The surface this nanobody covered on 8-oxo-dGTP diphosphatase 1, from Hyphomicrobiales, was a stretch of exposed beta strands, flanked by a helix and several loops. It mixed hydrophobic side chains with acids and a histidine. All the structures and outcomes here were predicted by computation, and none was tested at the bench.

The target: MTRSPIAAAGGILTRSGPQPLIALVQRRRDDVWVLPKGKLEAGEQPIEAAVREVKEETGHDVAVHEFLGVISYQSFGTPKIARFWRMTPIGSAVQPPTPDIRDVTWLPLPRAIETLTQLHEKLFLESVAAQVTAAVGWPRRLFASAATDAGSMLSSRRSA

The starting nanobody: QVQLQESGGGLVQPGGSLRLSCAASGSISNVFQIGWYRQAPGKQREPVAISYSGGSTAYAEPVKGRFTISRDNAQNKVYLQMNSLKPEDTAVYYCWLVGPGEETASWGQGTQVTVSS

Computed backbone of the complex, before any changes:
């Protein structure tokens, strides 16, 4: 008797700088570092949950960019699906993280991958790292030579 | 694939006002977020103002109280009223939106705003 997966949503919250930084949150209960995410509330769309959970856990209002993908995994025998968008903060944090979050840290992608406790989150972040790194460099010109690296389409792009 | 086109940029003196407009090729009634980014010379693109589908808004700190985002769902347009402009507001301003699904955000081509004494 298999239950429907618990739906969750979250964000890869990026901040520009000399190298792109990603926000991780530390759970107060067990001090593990995780991606900001949480369960959908009744009637909530996944993207709504993602923005709400990122605000609750990091304190930031955010602009949403691209959908990055889904993590499907089990937790204590319960199947879960977590959807992730890339996001950017709009300004400084406007509220503290909720009490179940001990800390928020901003790390370069390789350090974030190292710091995450859960294997499924490490693997997910590894799988989207190139996409996230490329996106933080906006605006940028993509030509046919860049297309050989990233598969971008020359006809849809020009200098901003 | 909603296409976005900005207009209303230009040259203005400090303390002046401009109203940017963004025309969408499709309905904006059900988009999740719609708003404005800007990119100043030598800087990375940053969000300026966001309007959510439920009517709430968020603004970057440097523009709070001076800029107001609004929209007209019937005409599929979004606006940025920019008052008390400063030289630091000089940038290319981009309209953008993201739907409620899993699609990538849509972007306009940008409109130049120059604030110069």
């Amino acid at each position: 008797m298999t239950r429907s997966p618990i739906a969750a949503a979250g964000g890869i919250l990026t901040r520009s700088g000399p190298q792109p930084l990603i926000a991780l949150v530390q759970r107060r209960r067990d001090d593990v570092w995780v991606l900001p995410k949480g369960k959908l509330e009744a009637g909530e769309q996944p993207i709504e949950a993602a923005v709400r959970e990122v605000k609750e856990e990091t304190g930031h209002d955010v602009a949403v960019h691209e959908f990055l993908g889904v993590i499907s995994y089990q937790s204590f025998g319960t199947p879960k699906i977590a959807r992730f968008w890339r996001m950017t903060p709009i300004g400084s944090a406007v509220q503290p993280p909720t009490p179940d979050i001990r800390d928020v840290t901003w790390l370069p992608l390789p350090r974030a991958i190292e710091t995450l406790t859960q294997l499924h989150e490490k693997l997910f972040l590894e799988s989207v790292a190139a996409q996230v790194t490329a996106a933080v460099g906006w605006p940028r010109r993509l030509f046919a030579s860049a297309a050989t690296d990233a598969g971008s389409m020359l006809s849809s792009r020009r200098s901003a | 694939q909603v296409q976005l086109q900005e207009s209303g940029g230009g040259l203005v003196q400090p303390g002046g006002s401009l109203r940017l407009s963004c025309a969408a090729s499709g309905s904006i009634s059900n988009v999740f977020q719609i708003g404005w980014y800007r990119q100043a010379p030598g800087k990375q693109r940053e969000p300026v103002a966001i309007s959510y589908s439920g009517g709430s808004t968020a603004y970057a700190e440097p523009v709070k109280g001076r800029f107001t985002i609004s929209r007209d769902n019937a005409q599929n347009k979004v606006y940025l009223q920019m008052n008390s402009l400063k030289p630091e507001d000089t940038a290319v301003y981009y309209c953008w939106l993201v739907g409620p699904g899993e699609e990538t955000a849509s972007w306009g081509q940008g409109t130049q705003v120059t604030v110069s004494s």

Numbering ran sequentially along each chain, without an antibody scheme. At the start, the binder's CDR1 met the target helix around I47, CDR2 lay by target D61 and I90, and CDR3 reached along the target strand from A63 toward F67. Framework residues Y37 and W107 rested against target H65. Each mutant was made from the best design so far, the parent sequence, and every swap was in the binder.

## Mutant 1: G99N

The G99N variant lost predicted affinity. This CDR3 glycine had only grazed target I47, and asparagine found no steady partner. The binder shifted, bringing its P100 onto I47 but costing its E102 the contacts with target F67 and R83. Perhaps the swap reshaped the loop.

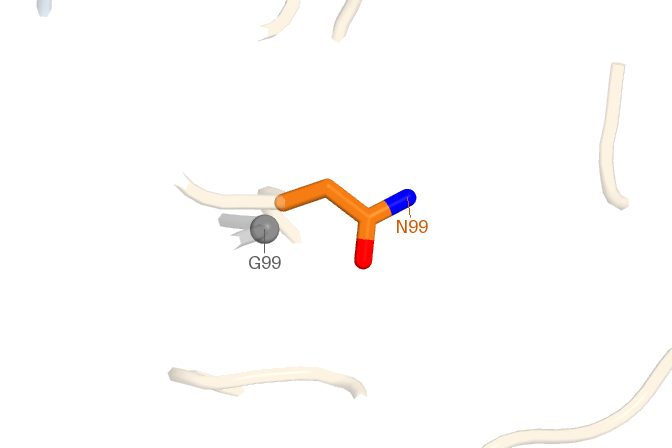
G99N, with the old residue gray and the new one orange; target residues are blue in these close-ups, but none is near enough to appear here. Here and below, any dashes link polar atoms that lie close in one sampled model; the text goes by what most predictions agree on, which may be fewer bonds.

## Mutant 2: E102I

E102I greatly weakened predicted binding. In CDR3, glutamate had leaned on target F67 and formed a salt bridge with R83. Isoleucine kept neither contact, and the binder moved. An uncharged side chain could not replace the ion pair, and being greasy did not secure it a place on F67.

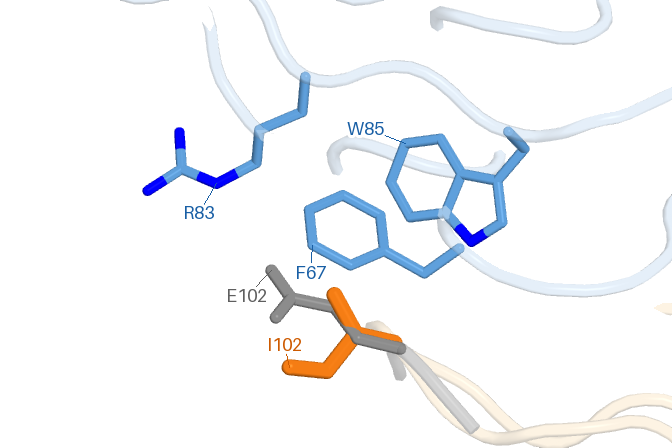
E102I, with target F67, R83 and W85.

## Mutant 3: A105D

With A105D swapped in, the nanobody ended up a stronger predicted binder. The CDR3 alanine had hardly reached target V64 and H65, whereas aspartate lay against H65 and hydrogen-bonded to it. Binder P47 also picked up target T88. These gains apparently outweighed having the negative charge of target E66 nearby. This mutant became the parent sequence.

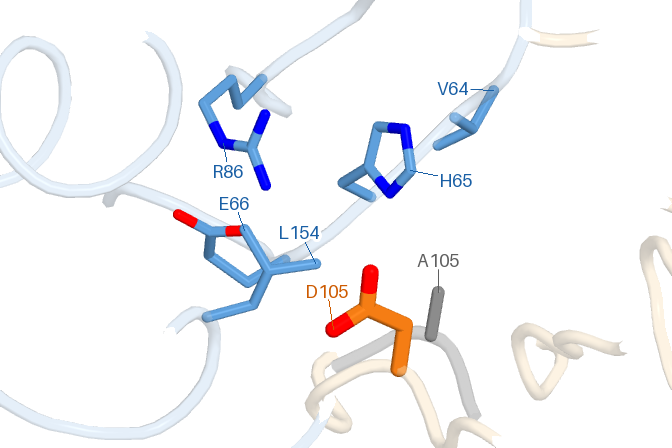
A105D, with target V64, H65, E66, R86 and L154.

## Mutant 4: V98L+T104S

Computationally, the binder carrying V98L+T104S bound much less favorably than the parent sequence. In CDR3, leucine pressed on target V64 and H65, which valine had only brushed, while serine gave up threonine's faint touch on E66. The binder shifted, losing contacts including its W96 against H65. Crowding was a possible cause, but neither swap was tried alone.

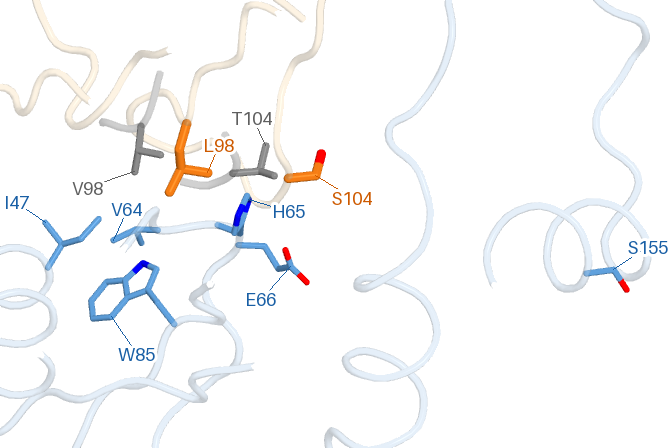
V98L+T104S, with target I47, V64, H65, E66, W85 and S155.

## Mutant 5: F32L

Judged against the parent sequence, F32L conferred sharply diminished predicted binding. The CDR1 phenylalanine had covered I47, E48 and V51 on the target helix. Leucine missed V51, and the displaced binder lost packing on target A63, H65 and T88. The ring's breadth seemed to matter beyond simple hydrophobicity.

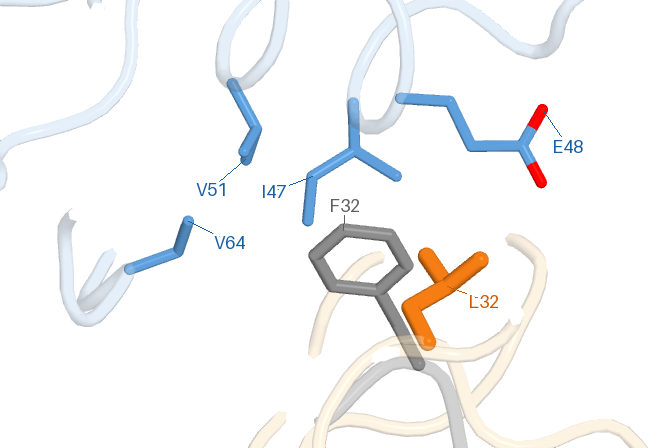
F32L, with target I47, E48, V51 and V64.

## Mutant 6: G101T

Once G101T was introduced, the modelled interaction weakened greatly. Glycine, in CDR3, had skimmed target I47 and W85; threonine held neither. The binder moved, its R45 gaining target W138 while its D105 let go of H65. A branched side chain may have restricted a backbone shape that glycine allowed.

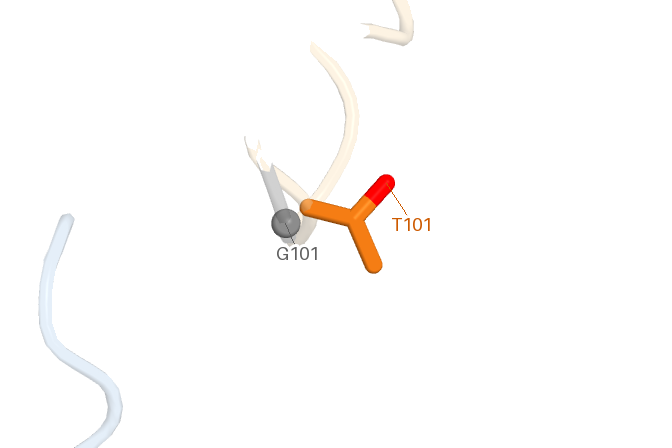
G101T, with no target residue near enough to draw.

## Mutant 7: A58S

The A58S variant gained predicted affinity. Alanine, in CDR2, had simply rested on target D61. Serine kept that contact, added a hydrogen bond to D61 and reached target I90, a small hydroxyl plausibly suiting the acidic neighbor. Elsewhere, binder Q33 gained a hydrogen bond to the target V62 backbone as Y52 lost one, and the binder's G101 backbone bonded to target W85. The parent sequence now carried A58S+A105D.

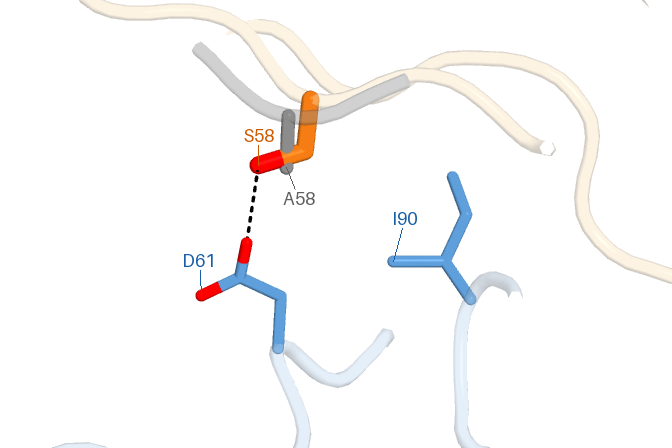
A58S, with target D61 and I90.

## Mutant 8: F32L

F32L, on this updated parent sequence, severely weakened predicted binding. Phenylalanine had still covered target I47, E48 and V51. With leucine, the binder could not be placed reliably, leaving no new contacts to interpret.

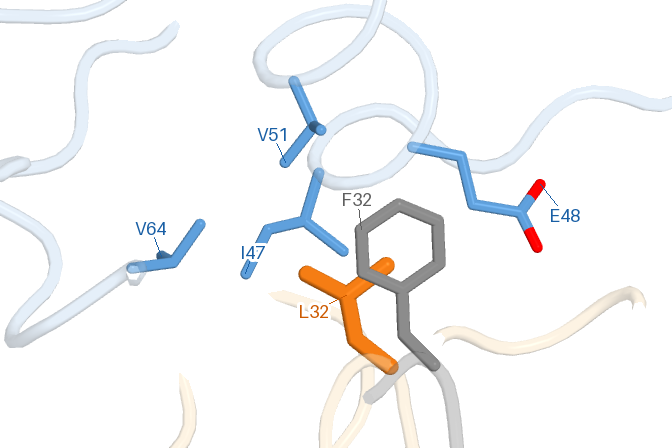
F32L, with target I47, E48, V51 and V64.

## Mutant 9: G54D+T104N

With G54D+T104N swapped in, the nanobody ended up a weaker predicted binder. Position 54, in CDR2, had no lasting target contact before or after, and position 104, in CDR3, merely grazed target E66 either way. The contacts did not explain this loss.

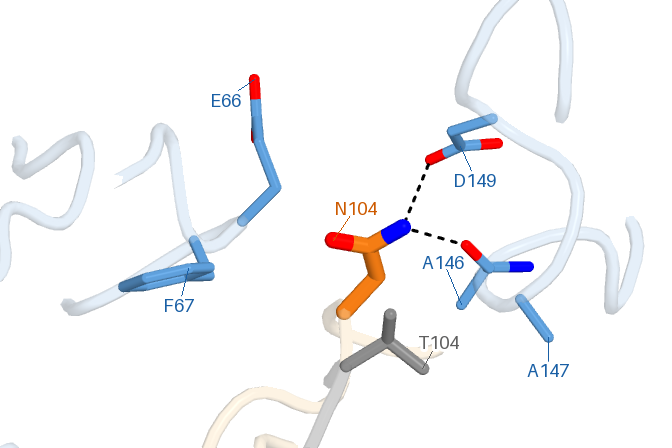
T104N, with target E66, F67, A146, A147 and D149.

## Mutant 10: D105V

Computationally, the binder carrying D105V bound far less favorably than the parent sequence. Valine still touched target H65 and removed the like charge beside E66, but its side chain could not hydrogen-bond. The binder resettled, making some new contacts while its W96 came off H65. The polar bond was apparently worth more than any relief from repulsion.

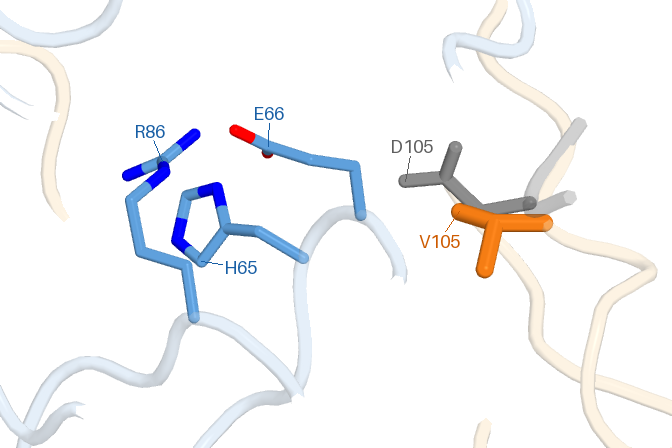
D105V, with target H65, E66 and R86.

## Mutant 11: F32L+G54D

Judged against the parent sequence, F32L+G54D conferred greatly diminished predicted binding. Binder F32 had sat on the target helix, while G54 had no steady partner; the mutant had no trustworthy placement at all. F32L alone had done the same, so it was probably enough to explain the loss.

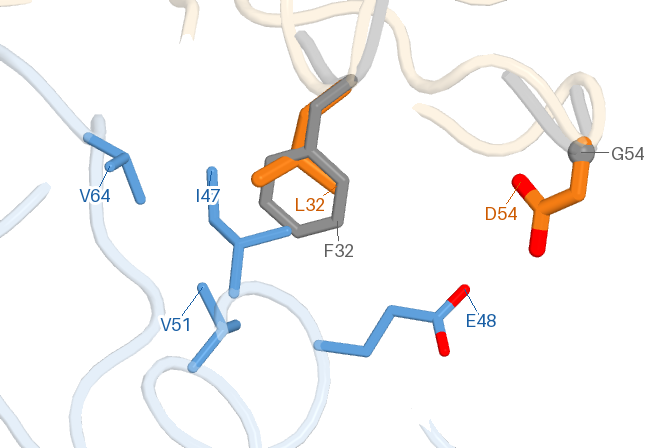
F32L+G54D laid onto the earlier design's pose, with target I47, E48, V51 and V64.

## Mutant 12: D105N

Once D105N was introduced, the computed interaction weakened sharply. Asparagine, similar in shape to aspartate but neutral, lost the hydrogen bond and only brushed target H65 and E66. The binder shifted, and its W96 again left H65. This suggested that the histidine favored a carboxylate, the stronger hydrogen-bond acceptor.

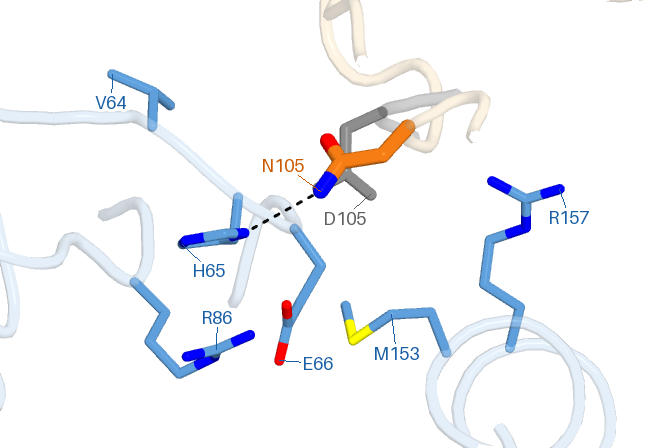
D105N, with target V64, H65, E66, R86, M153 and R157.

## Mutant 13: D105S

The D105S variant lost predicted affinity. The shorter serine scarcely reached target H65 and did not reproduce aspartate's hydrogen bond, and binder G101 lost its bond to target W85. The binder stayed in place, which may explain why this cost less than valine or asparagine.

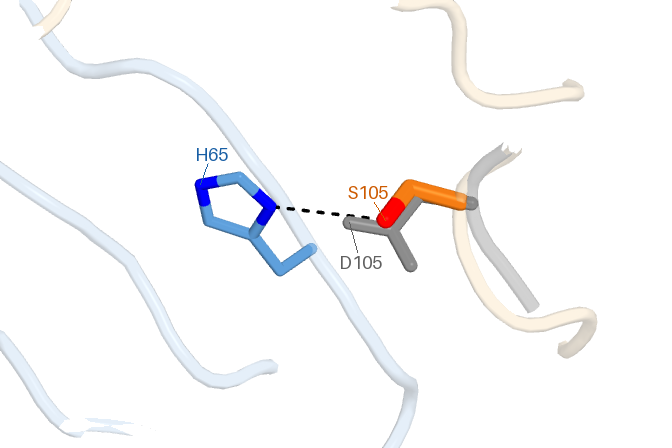
D105S, with the old binder laid onto the new pose and target H65 drawn.

## Mutant 14: G101L

G101L weakened predicted binding. Glycine's backbone had hydrogen-bonded to target W85, whereas leucine made only glancing contact with target Q45. Together with the threonine result, this suggested that the loop needed glycine's small size or flexibility here.

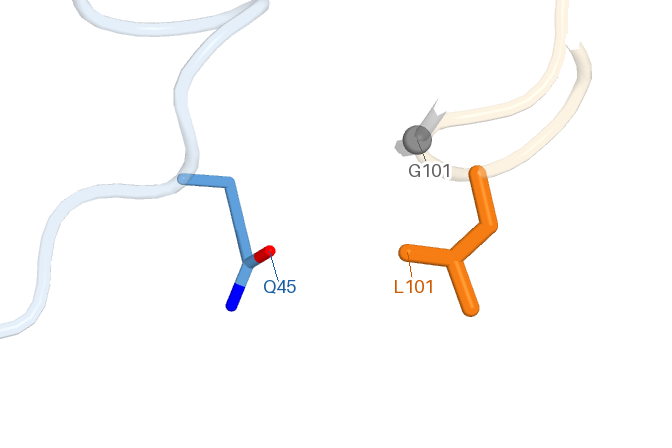
G101L, with target Q45.

## Mutant 15: Y52R+G99Y

With Y52R+G99Y swapped in, the nanobody ended up a stronger predicted binder. In CDR2, tyrosine had lightly touched target D61 and V62, while arginine formed a salt bridge with D61. Position 99 still only grazed target I47. Binder E103 took over from E102 on target F67, and binder V98 and G101 lost their respective contacts with V64 and W85. The charge pair offered the simplest explanation, though neither swap was isolated. Both entered the parent sequence.

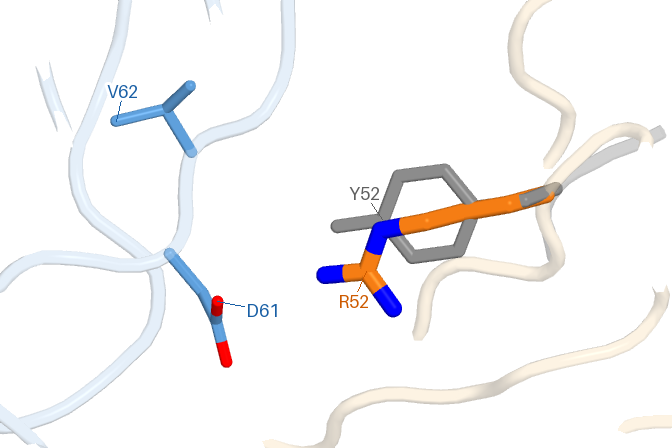
Y52R, with target D61 and V62.

## Mutant 16: S58A+D105V

Computationally, the binder carrying S58A+D105V bound much less favorably than the parent sequence. Alanine and valine still touched target I90 and H65, respectively, but the hydrogen bonds to D61 and H65 vanished. As the binder moved, its W96 lost H65 and its E103 lost a backbone bond to target F67. Earlier single swaps suggested that both changes contributed.

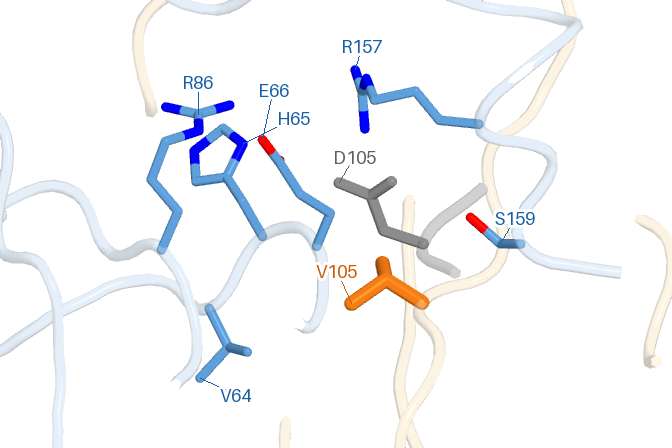
D105V, with target V64, H65, E66, R86, R157 and S159.

## Mutant 17: F32N+Y59K

Judged against the parent sequence, F32N+Y59K conferred much poorer predicted binding. Phenylalanine had spanned target I47, E48, V51 and V64; the small, polar asparagine kept only I47. Position 59, in CDR2, just skimmed target I90 either way. Losing the ring was the likelier cause, given the leucine results, although the swaps were not separated.

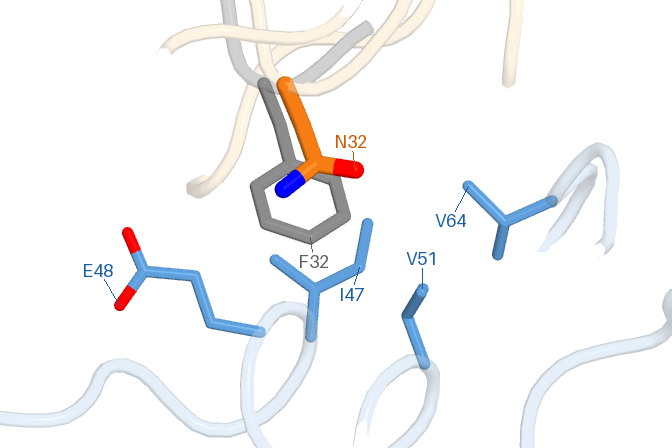
F32N, with target I47, E48, V51 and V64.

## The design and its lessons

The best design was mutant 15, carrying Y52R+A58S+G99Y+A105D. It was predicted to bind far better than the starting nanobody, with a confidently modelled interface.

Its sequence: QVQLQESGGGLVQPGGSLRLSCAASGSISNVFQIGWYRQAPGKQREPVAISRSGGSTSYAEPVKGRFTISRDNAQNKVYLQMNSLKPEDTAVYYCWLVYPGEETDSWGQGTQVTVSS

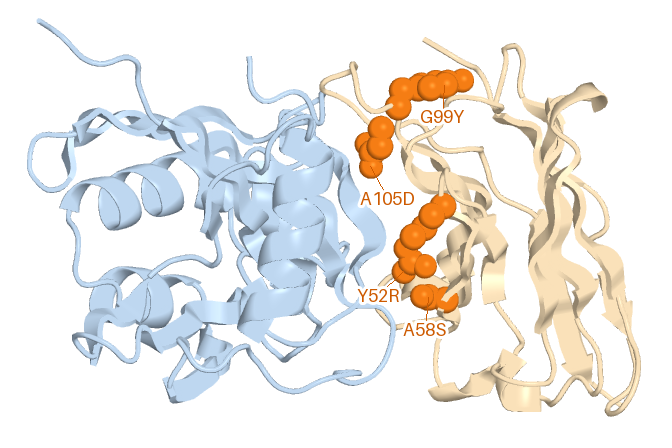
The whole final complex, with the target pale blue, the binder pale orange and the side chains that differ from the start as orange spheres.

So what did this target want? The predictions favored a broad aromatic ring at binder position 32, covering the target helix. They favored aspartate at 105, hydrogen-bonded to target H65 despite the neighboring E66. Around target D61, they favored serine's hydroxyl at binder position 58 and probably arginine's positive charge at 52, which was only tried together with tyrosine at 99.

Other binder residues supported the modelled interface but were never varied: Q33 and E103 bonded to the target backbone, Y37, W96 and W107 surrounded target H65, and P47 and I50 covered target I90.

The predictions argued against shrinking the ring at binder position 32, neutralizing 105, trading glutamate for a hydrophobe at 102, or adding bulk to glycine 101. Here, a new packing contact was a poor bargain when the binder shifted away from the contacts it already had.